# Nanobody interface changes against a LuxR C-terminal-related regulator

The target is a LuxR C-terminal-related transcriptional regulator from Sutterellaceae.

Target sequence: MNLYSQLTEHQKKVVSLVAKGLTCSIIGERLGKSRRTIERHRGNVLRILRVDTPEELNNILAQISNGS

Starting nanobody, numbered sequentially rather than by an antibody scheme: QVQLQESGGGLVQAGGSLRLSCAASGRTISDYSMGWFRQAPGKEREFVAAISGYSGRTKYVDSVKGRFTISRDNSKNTVYLEMNSLKPEDTAVYYCGARESFGGSYDDWSGVEYWGQGTQVTVSS

A model of the two together, with the target as the first chain:
Amino acid sequence: MNLYSQLTEHQKKVVSLVAKGLTCSIIGERLGKSRRTIERHRGNVLRILRVDTPEELNNILAQISNGS
Amino acid sequence: QVQLQESGGGLVQAGGSLRLSCAASGRTISDYSMGWFRQAPGKEREFVAAISGYSGRTKYVDSVKGRFTISRDNSKNTVYLEMNSLKPEDTAVYYCGARESFGGSYDDWSGVEYWGQGTQVTVSS
């Protein structure tokens, strides 16, 4: 397991939606939060995961799926 | 809405050291990749160093590796470039640049959204 296991369930939900390409505005609509709040949550998750790009995020999530 | 202001430039003898600072205002830089660039007279602006917004990975142009260190302090909303073992060919105006970190390669400065005004570094032989 990697840094992903340190995420809360909310953070895991945010990162899964980000990885699907949803904008922070759309994620906010789904989760009942403002776009700015989702931007902050996304930034926190990406810092925990040490991920800078969508490609890096998808690579990490693919590794977790393969190792499950 | 991010404003960048460089400082710390000046005249220094070859072999000397300088520390550049780039203070940001308007918004926190915590979600931004930050970079230093330089432009010598008659030349195009060139990449010097970058530090990513989330992972903290750094990248340097080969000519400054081992001599320059980029760092960031998000609590002060500031990025630094420590320049050691300076050479006359390092003479240039140094610019700080910012781009959103999540959105592409962090060494692709065509996507720089905000630029500072520049600070002059002059290295005499």

All structures and outcomes below are computed predictions, and none has been confirmed by experiment.

## The CDR3 and CDR1 contacts

The first mutant changes serine 30 to asparagine in CDR1, and phenylalanine 102 to tryptophan and glycine 103 to serine in CDR3. Ser30 makes a backbone hydrogen bond to target Arg47, Phe102 lies against target Val18, Arg42, Leu46, Asp52, Thr53 and Pro54, and Gly103 has no stable contact. The mutant ranks better than the starting nanobody and becomes the parent sequence, on which further changes are made. Trp102 keeps all the phenylalanine's partners and also reaches target Leu57, while Asn30 retains the backbone bond and Ser103 makes no lasting contact. The larger ring plausibly fills this partly hydrophobic patch more completely, although the three changes cannot be credited separately.

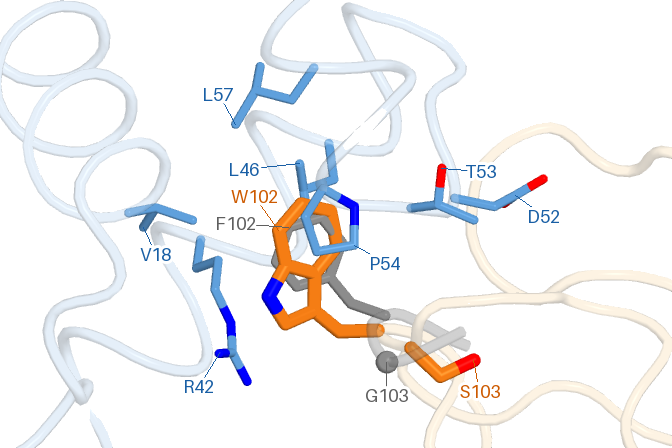
Phenylalanine 102 to tryptophan and glycine 103 to serine near target Val18, Leu46, Pro54 and Leu57, with old side chains gray, new ones orange and target residues blue. Throughout, dashed lines are the polar contacts of just the one model drawn; the text follows the consensus of the predictions, so the two can differ.

Changing aspartate 31 to glycine replaces a CDR1 residue that forms a salt bridge with Arg47, on a helix of the target. The change is predicted to be deleterious and is not kept. Gly31 only grazes Arg47, and the binder's Asn30 trades its backbone bond for a different hydrogen bond to that arginine. Loss of the charge pair is the likely cost.

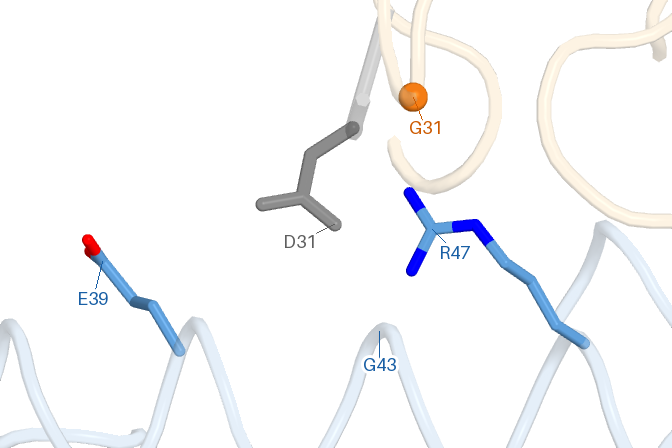
Aspartate 31 to glycine, with target Glu39, Gly43 and Arg47.

## CDR2 and the neighboring loops

In CDR2, serine 55 is changed to proline. The serine rests against target Arg50 and hydrogen bonds to target Asp52 through both its backbone and its side chain. This mutant ranks far worse, and the parent sequence stands. No reliable binding pose is predicted, so new contacts cannot be read. Proline has neither a hydroxyl nor a backbone NH to offer a carboxylate, which may explain the result.

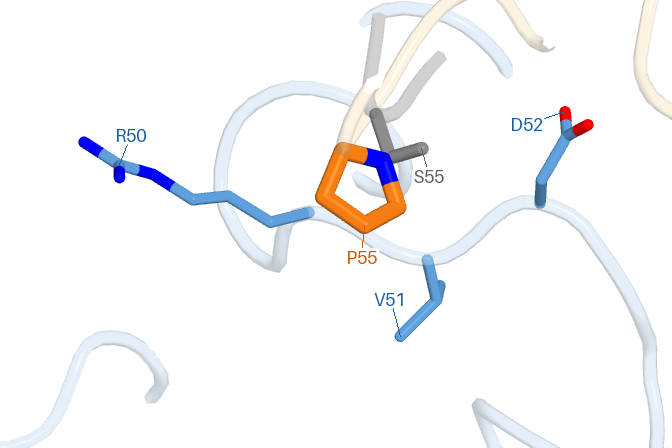
Serine 55 to proline, with target Arg50, Val51 and Asp52.

The next mutant combines tyrosine 54 to arginine, serine 55 to asparagine and tryptophan 102 to methionine. Tyr54 lies along target Gly43, Leu46 and Arg47 and makes a backbone hydrogen bond to target Asp52. Ser55 bonds to the same aspartate, and Trp102 covers the patch around target Leu46. The modelled interface deteriorates sharply, with no dependable pose, and the changes are dropped. Losing both aromatic rings and placing a positive charge near Arg47 could each contribute, as could the loss of the serine.

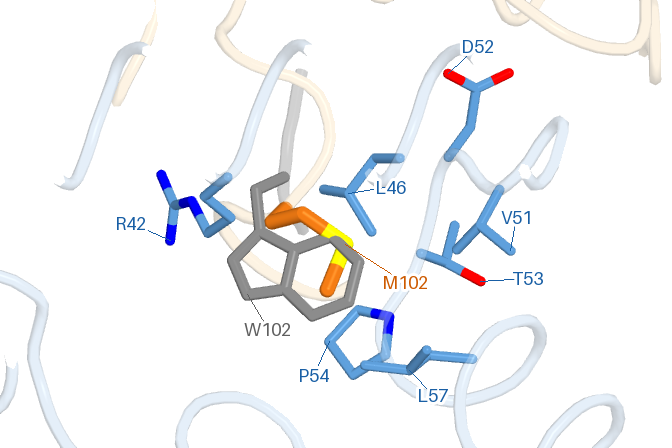
Tryptophan 102 to methionine, with target Arg42, Leu46, Pro54 and Leu57.

Aspartate 31 to glutamate and tyrosine 54 to asparagine together alter the binder's salt bridge to target Arg47 and the ring that sits against it. The mutant ranks much lower and is discarded. Its placement on the target is uncertain. Glutamate keeps the charge but is longer, and asparagine offers little surface to the target helix, so either change could be responsible.

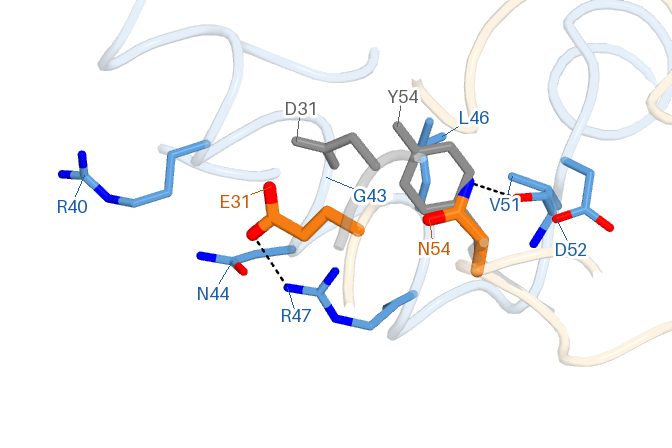
Tyrosine 54 to asparagine and aspartate 31 to glutamate, with target Gly43, Leu46, Arg47 and Asp52.

Another mutant changes serine 52 to alanine in CDR2 and serine 101 to tyrosine in CDR3. The binder's Ser52 hydrogen bonds to the target's Asp52, which Ser101 only brushes. The pair is predicted to be strongly deleterious and is not retained. No trustworthy pose emerges. Alanine lacks the hydroxyl for that bond, and tyrosine may be too bulky so near the target's loop.

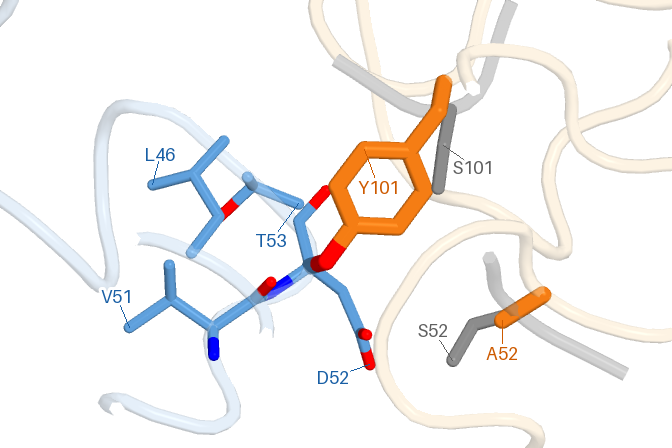
Serine 101 to tyrosine and serine 52 to alanine, with target Leu46, Val51, Asp52 and Thr53.

Serine 103 to arginine affects a CDR3 position with no stable target contact. The change is predicted to be neutral, so the parent sequence keeps its serine. Arg103 makes only glancing contact with target Asp52, Thr53 and Pro54. A positive charge near the aspartate apparently adds little when no salt bridge forms.

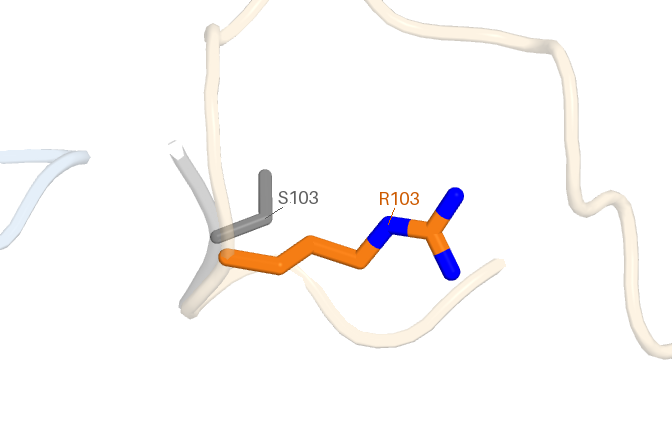
Serine 103 to arginine, with no target residue close enough to be drawn.

## Positions facing target Arg47 and Asp52

Aspartate 31 to tyrosine is paired with serine 101 to valine. The aspartate bridges to target Arg47, and the serine lightly touches target Asp52. The mutant ranks far lower and is set aside. It has no well-defined pose. Tyrosine cannot reproduce the charge pair, and a branched valine may add crowding in CDR3.

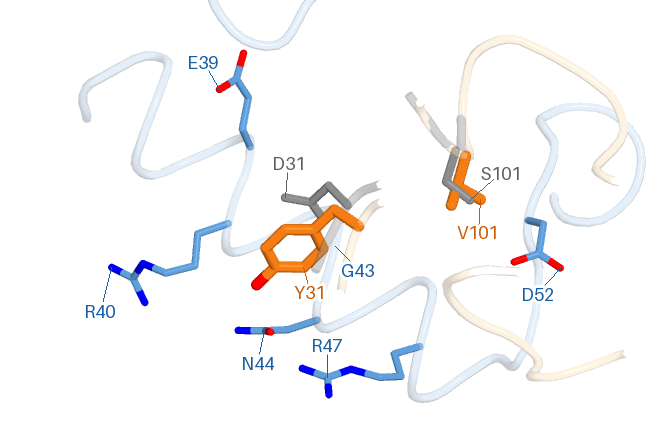
Aspartate 31 to tyrosine and serine 101 to valine, with target Gly43, Arg47 and Asp52.

Within CDR1, asparagine 30 to glutamate and aspartate 31 to alanine change two residues that engage target Arg47, by a backbone hydrogen bond and a salt bridge respectively. The modelled interface deteriorates severely, and neither change is kept. With no reliable pose, the cause is uncertain, but an acid at position 30 does not appear to substitute for the one at 31.

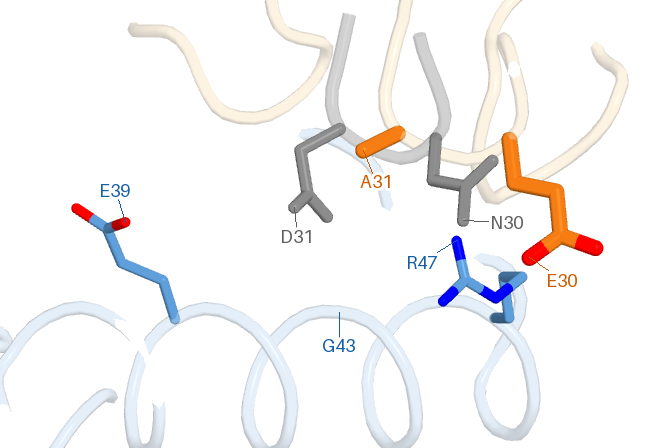
Aspartate 31 to alanine and asparagine 30 to glutamate, with target Glu39, Gly43 and Arg47.

A triple mutant changes aspartate 31 to threonine, serine 101 to threonine and tryptophan 102 to arginine. These residues provide the bridge to target Arg47, a marginal contact with target Asp52 and the packing around target Leu46. It ranks much worse than the parent sequence and is rejected. The prediction does not settle on a pose. Besides the loss of the acid, arginine seems poorly suited to a patch that holds hydrophobic side chains and the target's own Arg42.

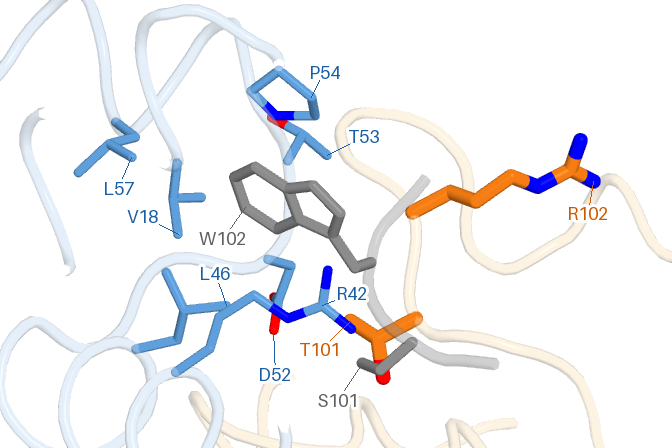
Tryptophan 102 to arginine and serine 101 to threonine, laid onto the parent's pose, with target Val18, Arg42, Leu46 and Leu57.

Aspartate 31 to asparagine and tyrosine 54 to threonine again replace the acid and the ring that meet target Arg47. The combination is predicted to be highly deleterious and goes no further. No credible pose is found. Asparagine has the shape of aspartate without its charge, and threonine is probably too small to cover the helix as tyrosine does.

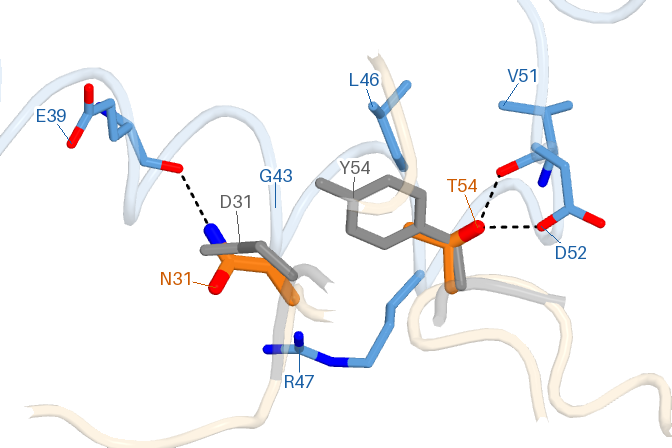
Tyrosine 54 to threonine and aspartate 31 to asparagine, with target Gly43, Leu46, Arg47 and Asp52.

Serine 52 to tyrosine and serine 55 to proline replace two CDR2 residues that hydrogen bond to target Asp52. This mutant ranks far lower, leaving the parent sequence in place. Its pose is also unreliable. Because the proline alone has a similar effect, the result says little about tyrosine at position 52.

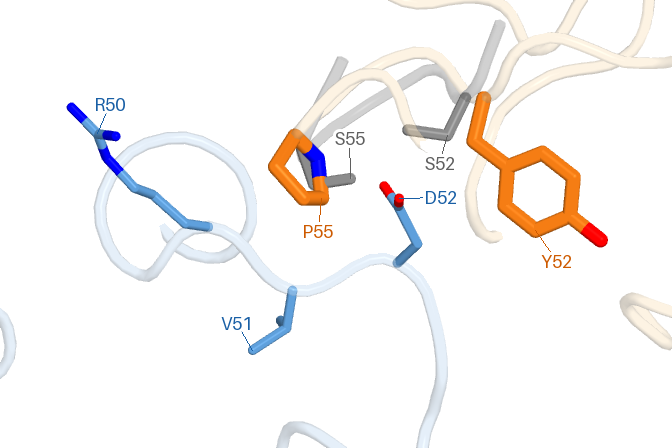
Serine 55 to proline and serine 52 to tyrosine, with target Arg50, Val51 and Asp52.

## CDR3 and CDR2 around the target's acidic residues

Further along CDR3, serine 105 is changed to asparagine and tyrosine 106 to arginine. Ser105 just reaches target Thr53, and Tyr106 has no persistent contact. The modelled interface improves, and this mutant becomes the parent sequence. Arg106 forms salt bridges with target Asp52 and Glu56, Asn105 makes no stable contact, and the binder's Ser103 gains a backbone-to-backbone hydrogen bond with Asp52. A long, positive side chain suits this pair of acids and is the likelier source of the gain, though it is not tested alone.

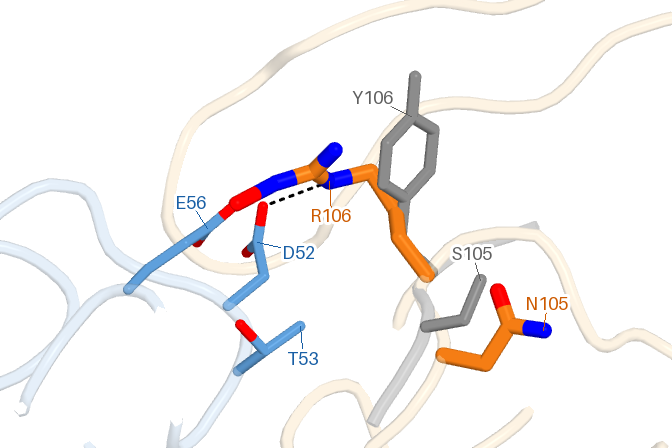
Tyrosine 106 to arginine and serine 105 to asparagine, with target Asp52, Thr53 and Glu56.

The following mutant carries glycine 53 to arginine, tyrosine 54 to valine and serine 103 to isoleucine. In the parent sequence, Gly53 skims target Arg47 and Asp52, Tyr54 spans target Gly43, Leu46, Arg47, Val51 and Asp52, and Ser103 makes its backbone bond to Asp52. The mutant ranks much worse and is not carried forward. It lacks a dependable pose. Valine gives up the ring's broad surface, and arginine may crowd CDR2 or repel Arg47, but the effects cannot be separated.

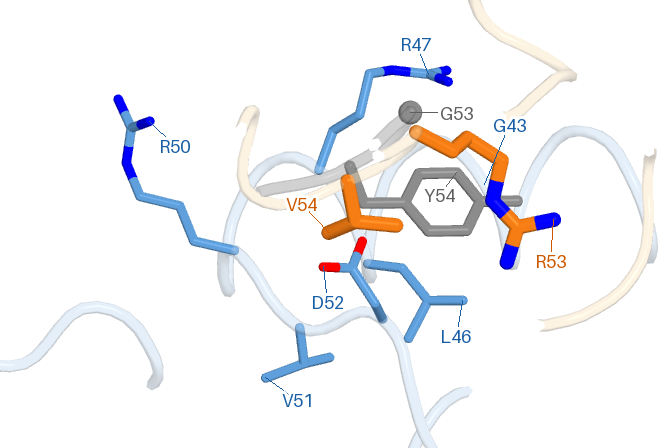
Tyrosine 54 to valine and glycine 53 to arginine, laid onto the parent's pose, with target Leu46, Arg47, Arg50 and Asp52.

Arginine 27 to serine in CDR1 is combined with serine 55 to glutamine in CDR2. Arg27 sits near the like-charged target Arg36, while Ser55 touches target Arg50 and bonds to target Asp52. The modelled interface deteriorates greatly, and both changes are dropped. Ser27 has no stable contact. Gln55 lies against Arg50 and Asp52 and keeps the backbone bond, but the side-chain bond is gone. The binder's Ser103 and Arg106 also lose their links to Asp52. The longer glutamine probably disturbs the network around this aspartate, masking any benefit from removing the charge repulsion.

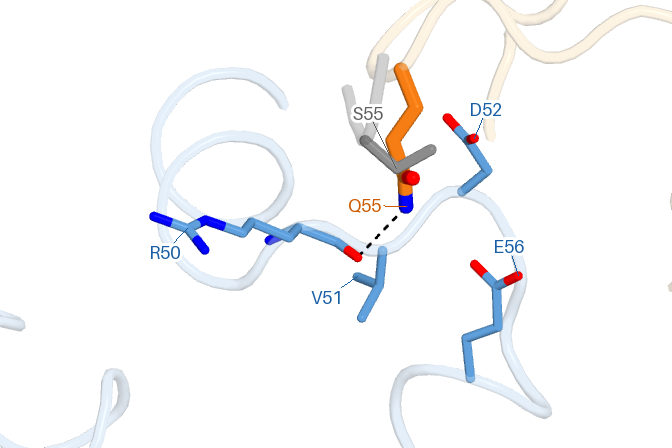
Serine 55 to glutamine, with target Arg50, Val51, Asp52 and Glu56.

Serine 101 to glycine alters the residue just before Trp102, where the serine makes only slight contact with target Asp52. The mutant ranks higher and is adopted as the parent sequence. Gly101 has the same marginal contact, so the contacts do not explain the gain. Glycine may relieve crowding or let CDR3 take a more favorable backbone shape.

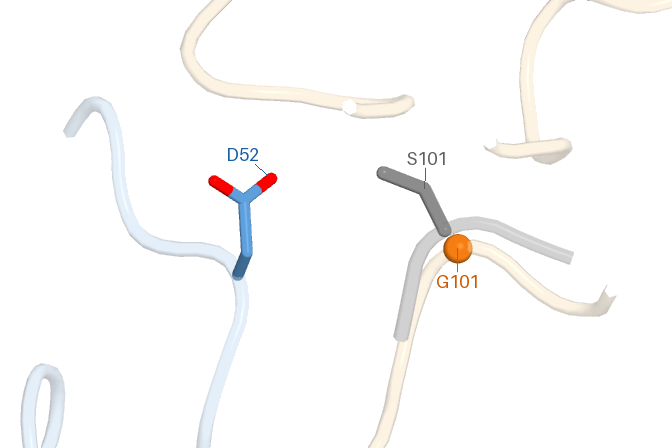
Serine 101 to glycine, with target Asp52.

At the same position, glycine 101 to leucine replaces that light touch on target Asp52 with a large hydrophobic side chain. The change is predicted to be strongly deleterious, and glycine stays. Leu101 presses against Asp52, and the binder's Arg57 gains a salt bridge with it, but the Ser103 backbone bond is lost. Bulk beside the charged aspartate seems to displace the loop, which fits the poor ranking of the mutants containing tyrosine, valine or threonine here.

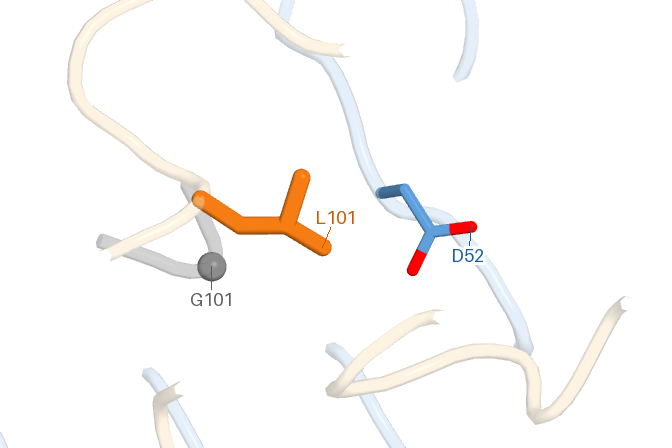
Glycine 101 to leucine, with target Asp52.

Glutamate 100 to aspartate and glutamate 113 to aspartate shorten two CDR3 acids that have no lasting target contact. The mutant ranks about level with the parent sequence, which is retained. Neither aspartate engages the target, although the binder's Arg57 gains a salt bridge with target Asp52. Conservative changes away from the contact surface appear to be tolerated.

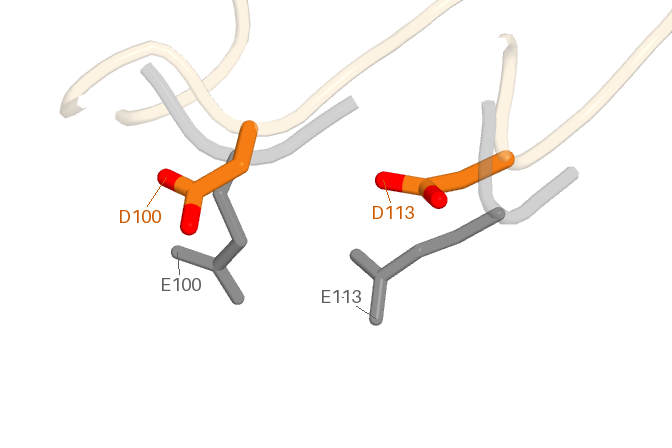
Glutamate 100 to aspartate and glutamate 113 to aspartate, with no target residue close enough to be drawn.

Serine 55 to histidine puts a ring in place of the CDR2 serine that touches target Arg50 and hydrogen bonds to target Asp52. The mutant ranks far worse and is not kept. No reliable pose is predicted. Histidine can donate hydrogen bonds, but like the other replacements here it probably cannot match the fit of a short hydroxyl side chain.

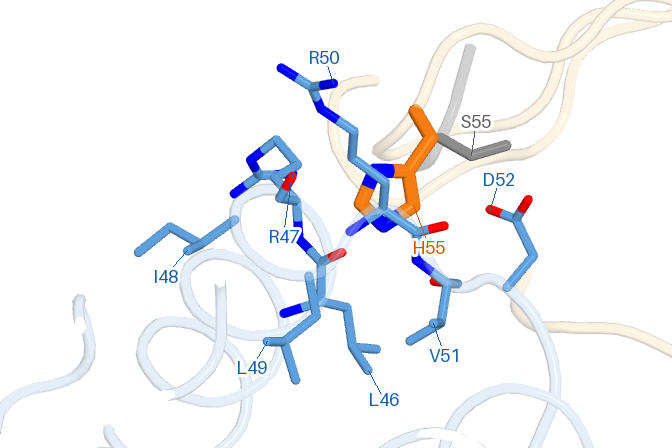
Serine 55 to histidine, laid onto the parent's pose, with target Arg47, Arg50, Val51 and Asp52.

## The resulting interface

The highest-ranking design carries serine 30 to asparagine, serine 101 to glycine, phenylalanine 102 to tryptophan, glycine 103 to serine, serine 105 to asparagine and tyrosine 106 to arginine. It ranks far better than the starting nanobody, and its interface is predicted with moderate confidence.

Final sequence: QVQLQESGGGLVQAGGSLRLSCAASGRTINDYSMGWFRQAPGKEREFVAAISGYSGRTKYVDSVKGRFTISRDNSKNTVYLEMNSLKPEDTAVYYCGAREGWSGNRDDWSGVEYWGQGTQVTVSS

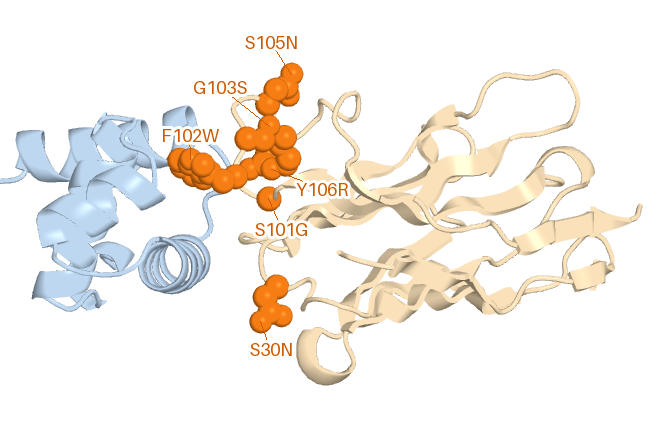
The final complex, with the target pale blue, the binder pale orange and the side chains that differ from the start as orange spheres.

The predictions favor a binder that surrounds target Asp52 with polar partners. Here these are the hydroxyls of Ser52 and Ser55, the backbones of Tyr54, Ser55 and Ser103, and Arg106, which also pairs with target Glu56. Position 55 ranks best as serine and position 101 as glycine, and both preferences are supported by single changes.

Beside this network, the predictions favor two aromatic side chains: Trp102 on the patch formed by target Val18, Arg42, Leu46, Pro54 and Leu57, and Tyr54 along target Gly43, Leu46 and Arg47. The evidence for both rings, as for Ser52 and Arg106, comes from mutants with several changes. Target Arg47 is best matched by an aspartate at binder position 31, supported by a backbone bond from position 30.

The changes to avoid, according to these models, are loss of Asp31, non-aromatic residues at 54 or 102, proline or larger side chains at 55, and bulk at 101. Added contact or charge near target Asp52 is not enough in itself, and appears to help only when it forms a specific interaction and leaves the surrounding hydrogen bonds intact.